# Fitting a nanobody to a mixed polar and hydrophobic site on a SnoaL-like protein

The chemical problem at this site was that aromatic and aliphatic side chains lay among charged groups and exposed backbone, so a binder had to cover greasy surface without stranding polar atoms. The target was a SnoaL-like domain-containing protein from Hypocreomycetidae, and the binder was a nanobody. All structures and binding effects were computed, and none was tested experimentally.

Target sequence: MSFKETIENTATGWISDLESRSLDIVVSKWTDDIHYAVHPDDAGVYPMTREQFRTNDRTATIFQNLKLFKIRVNEIYSDAEKRTVTMVCTSNGELEVGPYRTDCLFVLTMTEDGKKIVKLTEWLDTHSRQ

Starting nanobody: QVQLQESGGGLVQAGGSLRLSCAASGSIDDIAFMGWYRQAPGKQRELLASILNDGRTLYADSVKDRFTISRDNAKNTVYLQINSLKPEDTAVYYCNSFKIVSAILVESYWGQGTQVTVSS

In silico complex, binder last:
């Protein structure tokens, strides 16, 4: 398996981890000192380390609101030299109050072996949630 | 941070009507849903109605003939018209909103509630 294939598998594996809606699974590929950020950051809470994300009160309650959650990877781009994978995605979720859809983009930077994530940034199109 | 403030509750005779209001303030540009719940003493909180950003509405079967949700976007306010009230409708009525804060993270916000008491 090429290094490029390795980092792409780590990235798509993390998409599968997201669909589990399990906090421990979602962070399982993260390094302890990951730089995790979401844009927009209106609340000013990013970046976070893995433990900051795991213990954030907002994170713990949010997974409990979803009945269904799926992410479609529409496009994937990777740069083996920079150890970076970009994924253009559409997420679909179902809450008790109704369904939503979000267009989003993830940029992941990997460890030297390509098997863990050291930087993860997420951009949301907040107007596409319906 | 989203702040929700309910109003319009009170004491009303059976068969009467009330219009509940929920004013939203704060970081509200990206709220995906607003809705109404109620909770009577000793009972679980129940969803009554919700309204999506595109204007679609959802109702619980138990109230769909009597309750109407609507929104005034200029005032960032959602209303619940509650008609033909029965003593069984006595509860605290809560406004709720949901904000999508990441691909997987959904935050919910709640008001403090407004009491509706229906007397016979």
């Amino acid at each position: 398996m090429s290094f490029k294939e390795t980092i792409e598998n780590t990235a798509t594996g993390w998409i599968s981890d997201l669909e589990s809606r399990s906090l421990d699974i979602v962070v399982s590929k993260w390094t302890d000192d990951i730089h995790y950020a979401v844009h927009p950051d209106d609340a000013g809470v990013y970046p976070m380390t893995r433990e900051q994300f795991r213990t954030n009160d907002r994170t713990a309650t949010i997974f409990q609101n979803l009945k269904l959650f799926k992410i479609r990877v529409n496009e994937i781009y990777s740069d083996a030299e920079k150890r970076t994978v970009t994924m253009v995605c559409t997420s679909n979720g179902e809450l008790e109050v109704g369904p939503y859809r979000t267009d989003c983009l993830f940029v992941l930077t990997m460890t030297e072996d390509g098997k863990k994530i050291v930087k993860l940034t997420e951009w949301l199109d907040t107007h596409s949630r319906q | 941070q989203v702040q929700l403030q309910e109003s319009g509750g009170g004491l009303v005779q059976a068969g009467g009507s009330l219009r509940l209001s929920c004013a939203a303030s704060g970081s509200i540009d990206d709220i995906a849903f607003m809705g109404w719940y109620r909770q009577a003493p000793g009972k679980q909180r129940e969803l009554l109605a919700s309204i999506l950003n595109d204007g679609r509405t959802l109702y619980a079967d138990s109230v769909k003939d009597r309750f109407t949700i609507s929104r005034d976007n200029a005032k960032n306010t959602v209303y619940l018209q509650i008609n033909s009230l029965k003593p069984e409708d006595t509860a605290v009525y809560y406004c709720n909103s949901f904000k999508i804060v990441s691909a997987i993270l959904v935050e919910s916000y709640w008001g403090q509630g407004t009491q509706v008491t229906v007397s016979s």

Numbering ran sequentially along each chain, without an antibody scheme. Each step mutated the working design, the best binder so far, and mutations were carried forward only if the prediction improved.

## The CDR3 tip and the CDR1 flank

In step 1, I104M+L105I raised predicted binding, and both CDR3 mutations were kept. Binder I104 had touched target L18 and F69, whereas methionine reached W14, L18, W30, Y36, F53 and F63. Binder residue 105 moved from target F53, T59 and I62 to Y36, V45 and R58, and binder S102 gained hydrogen bonds to target Y36 and E122. Flexible methionine plausibly suited the aromatic cluster, though neither mutation was tested alone.

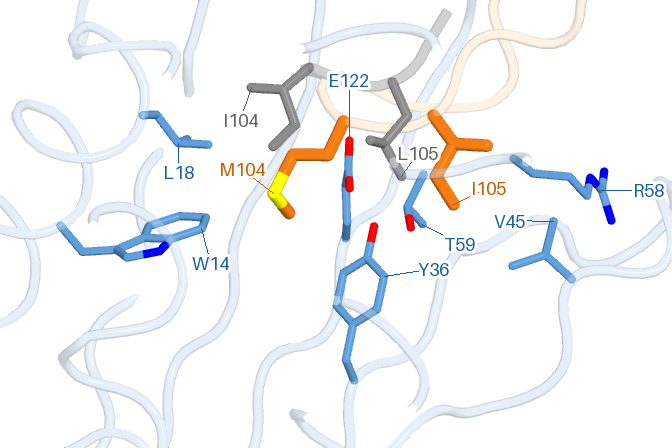
I104M+L105I near target W14, L18, Y36 and R58, with old side chains gray, new ones orange and target residues blue. In every panel, a dashed line is a polar contact in that particular model; some don't hold up in repeat predictions, and the text doesn't count them.

Once F33Y+F98K was introduced in step 2, the modelled interaction weakened. In CDR1, tyrosine stayed against target V97, G98 and Y100 and added hydrogen bonds to the P99 and Y100 backbone. In CDR3, lysine took phenylalanine's place against target V97, perhaps an awkward setting for a charge. Binder S102 also lost its hydrogen bonds.

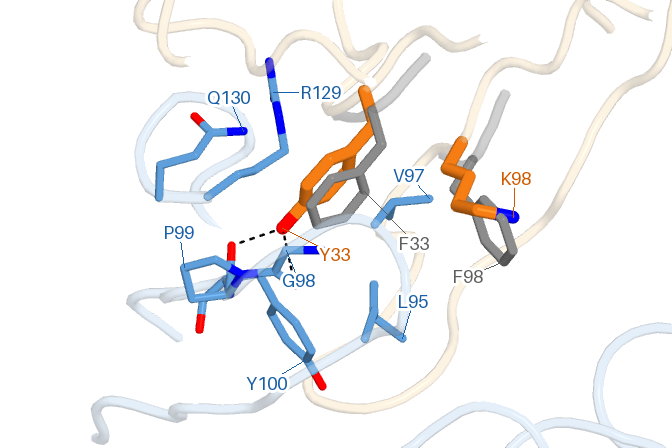
F33Y+F98K beside target L95, V97, G98, P99 and Y100.

Compared with the working design, the binder carrying D30L+S102K in step 3 showed a large loss of predicted affinity. Binder D30 in CDR1 had only grazed target T126 and H127, while S102 had nestled against target V38, Y36 and E122. Lysine may have been too long for that space, but the variant could not be placed reliably.

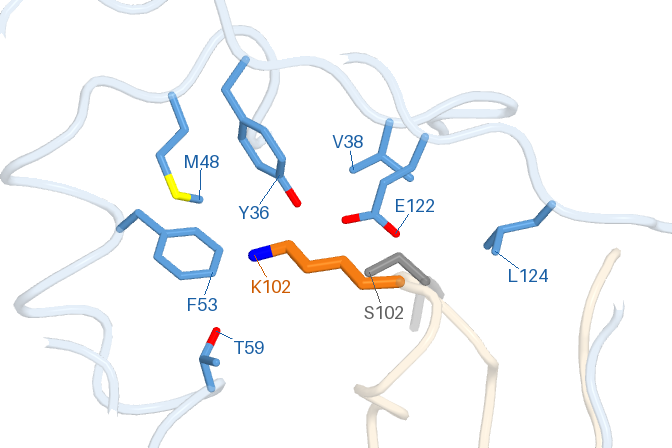
S102K with target Y36, V38, F53 and E122.

In step 4, F33Y+A103S lowered predicted binding. Tyrosine again bonded to the target's P99 and Y100 backbone. At the CDR3 tip, serine gave up alanine's contact with target F106 and added a hydrogen bond to target E122, while binder S102 lost its own. The neighboring serines may have competed for that carboxylate.

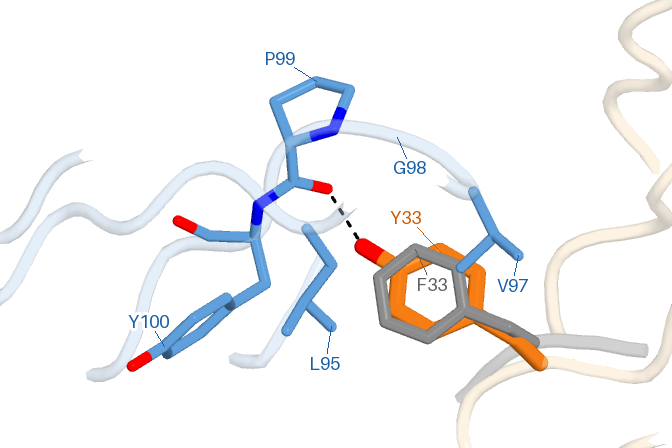
F33Y alongside target V97, G98, P99 and Y100.

With D30Y in place for step 5, the computed interaction stayed about the same. Where aspartate had skimmed the surface, tyrosine hydrogen-bonded to target D42 and leaned on A43 and T126. Extra contacts at this edge apparently counted for little.

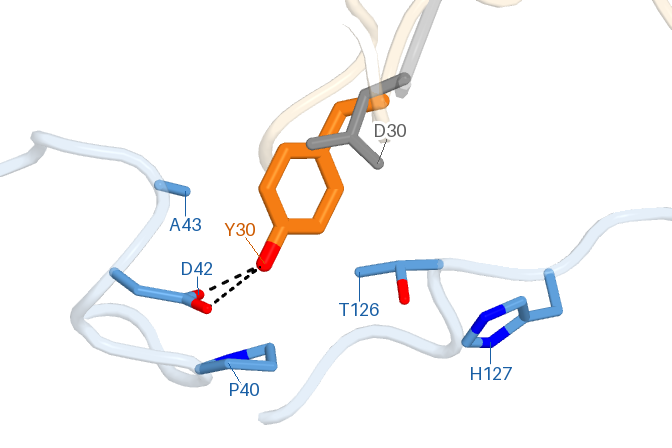
D30Y near target D42, A43, T126 and H127.

In step 6, the binder carrying F98S+S102D showed far lower predicted affinity than the working design. It had no dependable pose, so new contacts were unknown. The pair removed the ring that had covered target V97 and put an acid where serine had bonded to target E122, making lost packing and charge repulsion both plausible.

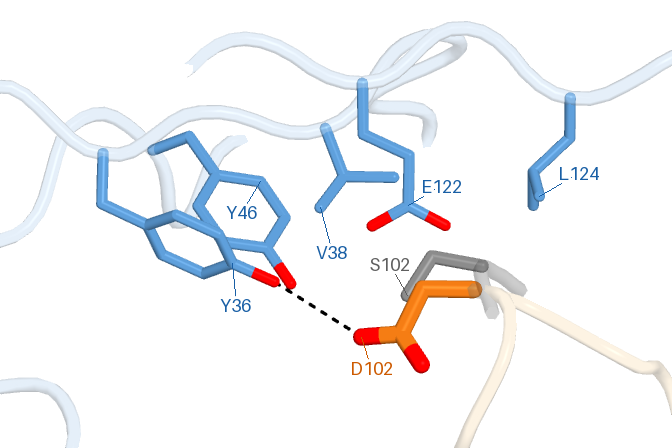
S102D among target Y36, V38, E122 and L124.

In step 7, F33S+F98M kept predicted binding roughly steady. Serine surrendered most of the ring's contact with target V97 through Y100, while methionine touched L95 as well as V97. Binder K99 gained a salt bridge to target D42, so gains may have offset losses. Binder S102 lost its hydrogen bonds here too, so their loss did not always bring a net penalty.

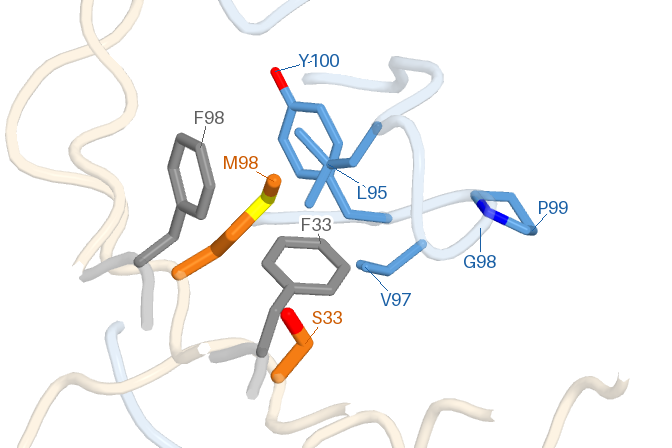
F33S+F98M beside target L95, V97, P99 and Y100.

## CDR2 and the length of CDR3

Once L58R+V106M was introduced in step 8, the modelled interaction strengthened, and both mutations joined the working design. In CDR2, leucine had only brushed target V97 and G98, whereas arginine formed a salt bridge with E94 and bonded to the E96 backbone. In CDR3, methionine retained valine's contacts with target T61 and I62, reached L95 and made a backbone hydrogen bond with the target's own R58. Charge pairing, fuller packing or both could have helped.

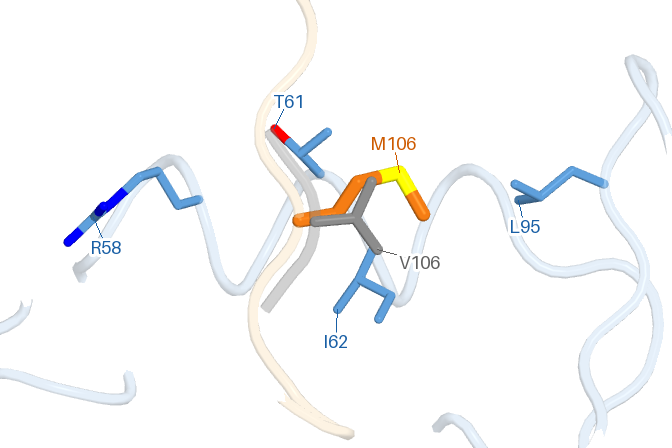
V106M with target R58, T61, I62 and L95.

Against the updated working design, the D30E+S102L binder of step 9 showed a steep drop in predicted affinity. No trustworthy pose emerged. The CDR1 change merely lengthened a peripheral acid, so suspicion fell on leucine, which added bulk and lacked a hydroxyl for target Y36 and E122.

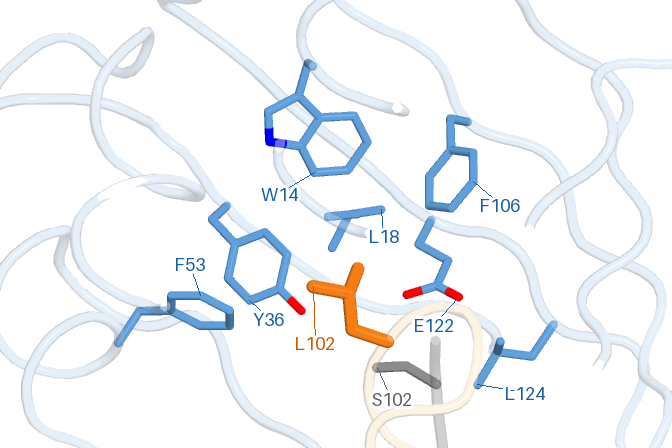
S102L among target Y36, F53, F106 and E122.

In step 10, I100R lowered predicted binding. This CDR3 isoleucine had rested on target Y100, whereas arginine hydrogen-bonded to target T102 and the R101 backbone. Binder S102 lost its hydrogen bonds, and binder D30 came near the like-charged target D42. The new polar contacts apparently did not repay the lost packing and these shifts.

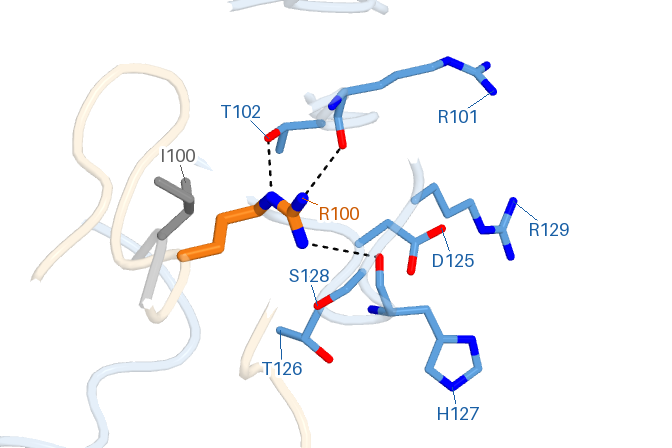
I100R near target R101, T102 and R129.

When R58L+S102I was introduced in step 11, the computed interaction weakened sharply. Reverting binder R58 removed the partner of target E94, while isoleucine replaced the small polar serine with a branched hydrocarbon. The complex was too uncertain to read new contacts from, and either change could have hurt.

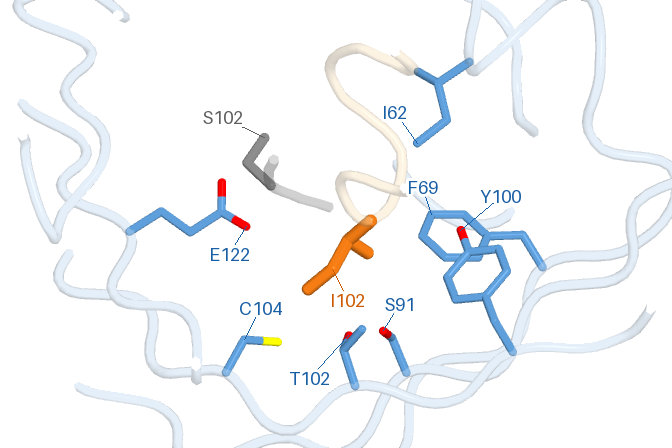
S102I laid onto the earlier design's pose, with target F69, Y100, T102 and E122.

Relative to the working design, the L52S binder of step 12 gained predicted affinity, and the mutation was kept. This CDR2 leucine had touched target P99, but serine made no lasting target contact. Binder R56 gained a hydrogen bond to the target's P99 backbone, while binder F33 lost contact with that proline. The benefit seemed indirect, perhaps because the smaller residue left room for the arginine.

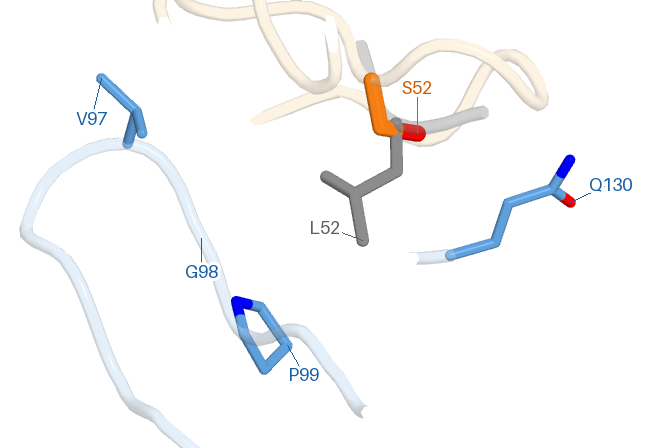
L52S beside target V97, G98, P99 and Q130.

In step 13, F98I+S108N raised predicted binding, and both CDR3 mutations were carried forward. Isoleucine met target V97 as phenylalanine had, and asparagine, like serine, scarcely reached target T61. Binder M106 picked up target N65 but lost its backbone hydrogen bond, and binder F33 left target L95. These contacts did not clearly explain the gain.

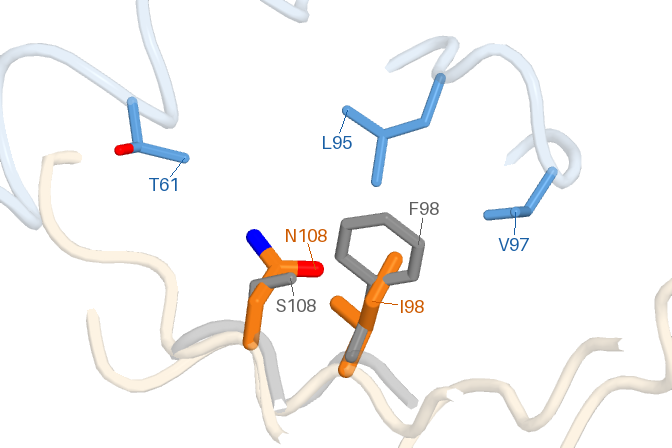
F98I+S108N with target T61, L95 and V97.

After R58K+A103V was introduced in step 14, the modelled interaction persisted essentially unaltered. Lysine preserved arginine's bond to the target's E96 backbone but lost the E94 salt bridge and the L95 backbone bond. Valine added target L18 and C104 to alanine's contact with F106, so better packing may have balanced the polar losses.

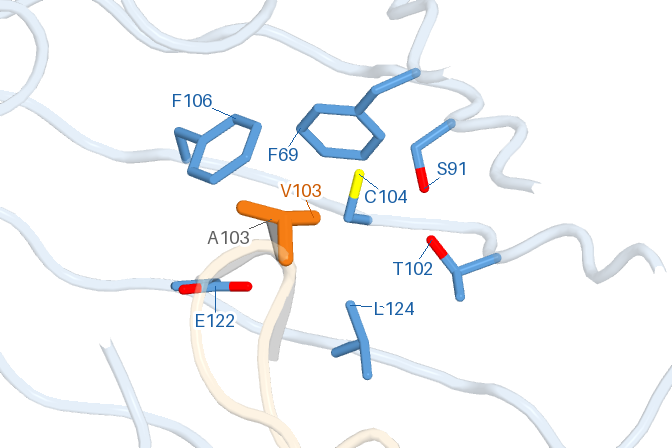
A103V among target F69, C104, F106 and E122.

## Along the target's loop and C-terminal tail

In step 15, the binder carrying A32L+N53R showed about the same predicted affinity as the working design. In CDR1, alanine had hardly touched target Q130, and leucine reached Y100. In CDR2, arginine exchanged asparagine's contact with target Q130 for packing against H127 and a bond to the T126 backbone. These may simply have been equivalent ways to cover the rim.

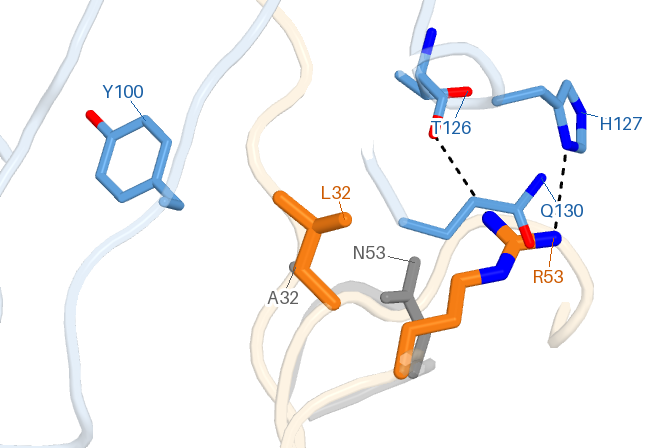
A32L+N53R near target Y100, T126, H127 and Q130.

In step 16, S50W+I98D greatly lowered predicted binding. In CDR2, tryptophan still touched target V97 but lost serine's hydrogen bond to its backbone. Aspartate gave up V97 and only skimmed target I62 and L95, and binder R58 lost its salt bridge to target E94. Crowding by the indole and a charge in nonpolar surroundings were both credible causes.

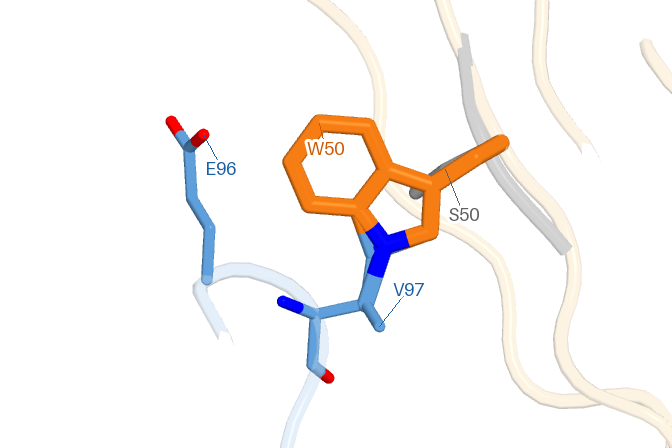
S50W beside target E96 and V97, with the old binder laid onto the new pose.

Once D54E+R56E was introduced in step 17, the computed interaction remained much as before. Binder residue 54 went from touching target Q130 to grazing R129, and residue 56 lost its bonds to the target's P99 and Q130 backbone. These CDR2 contacts looked dispensable, which cast doubt on binder R56 as the explanation for L52S.

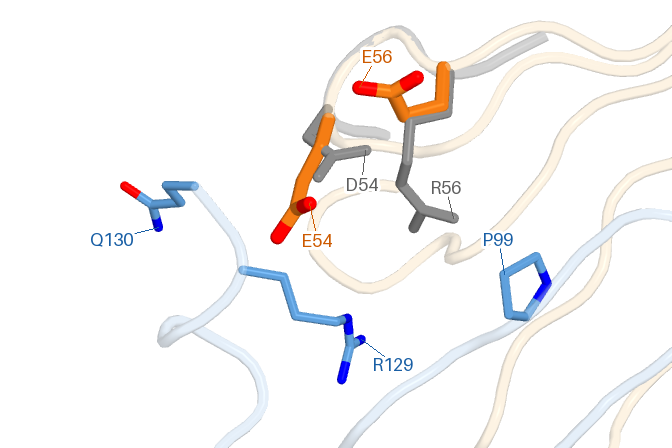
D54E+R56E with target P99, R129 and Q130.

## The whole interface

The best design overall came from step 13 and carried L52S+L58R+F98I+I104M+L105I+V106M+S108N. It was predicted to bind far better than the starting nanobody, with a confidently modelled interface.

Final nanobody: QVQLQESGGGLVQAGGSLRLSCAASGSIDDIAFMGWYRQAPGKQRELLASISNDGRTRYADSVKDRFTISRDNAKNTVYLQINSLKPEDTAVYYCNSIKIVSAMIMENYWGQGTQVTVSS

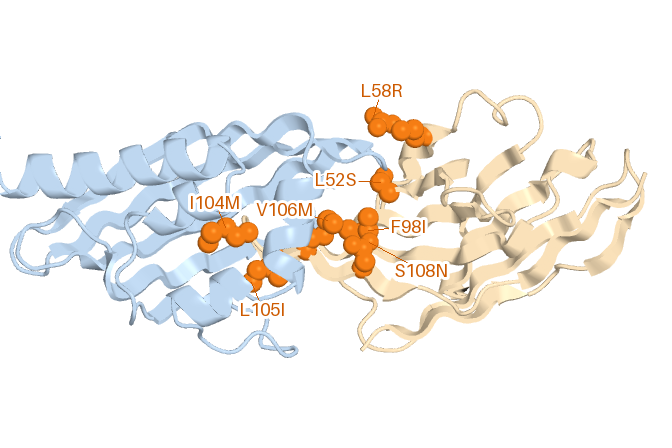
The final complex, with the target pale blue, the binder pale orange and side chains that differ from the start as orange spheres.

The predictions favored a largely hydrophobic CDR3. Binder M104 sat among target W14, W30, Y36, F53 and F63, with I105 beside it, and binder M106 lay against target I62 and L95. Binder I98 and I100 covered target V97 and Y100, helped by F33 in CDR1. Most of these residues arrived in paired mutations, so their individual contributions remained uncertain.

Around that packing, the favored design placed a small hydroxyl at binder position 102 for target Y36 and E122, and another at 50 for the target's V97 backbone. Binder R58 paired with target E94, and the unmutated binder E107 with target R58. At binder position 52, serine was preferred to leucine, while substitutions at 32, 53, 54 and 56, and tyrosine at 30, made little net difference.

The predictions argued most consistently against larger or charged residues at binder position 102, since every such variant fared far worse, though each carried a second mutation. They also disfavored arginine at 100 and, with less certainty because of paired mutations, a charged or polar residue at 98, tryptophan at 50 and tyrosine at 33.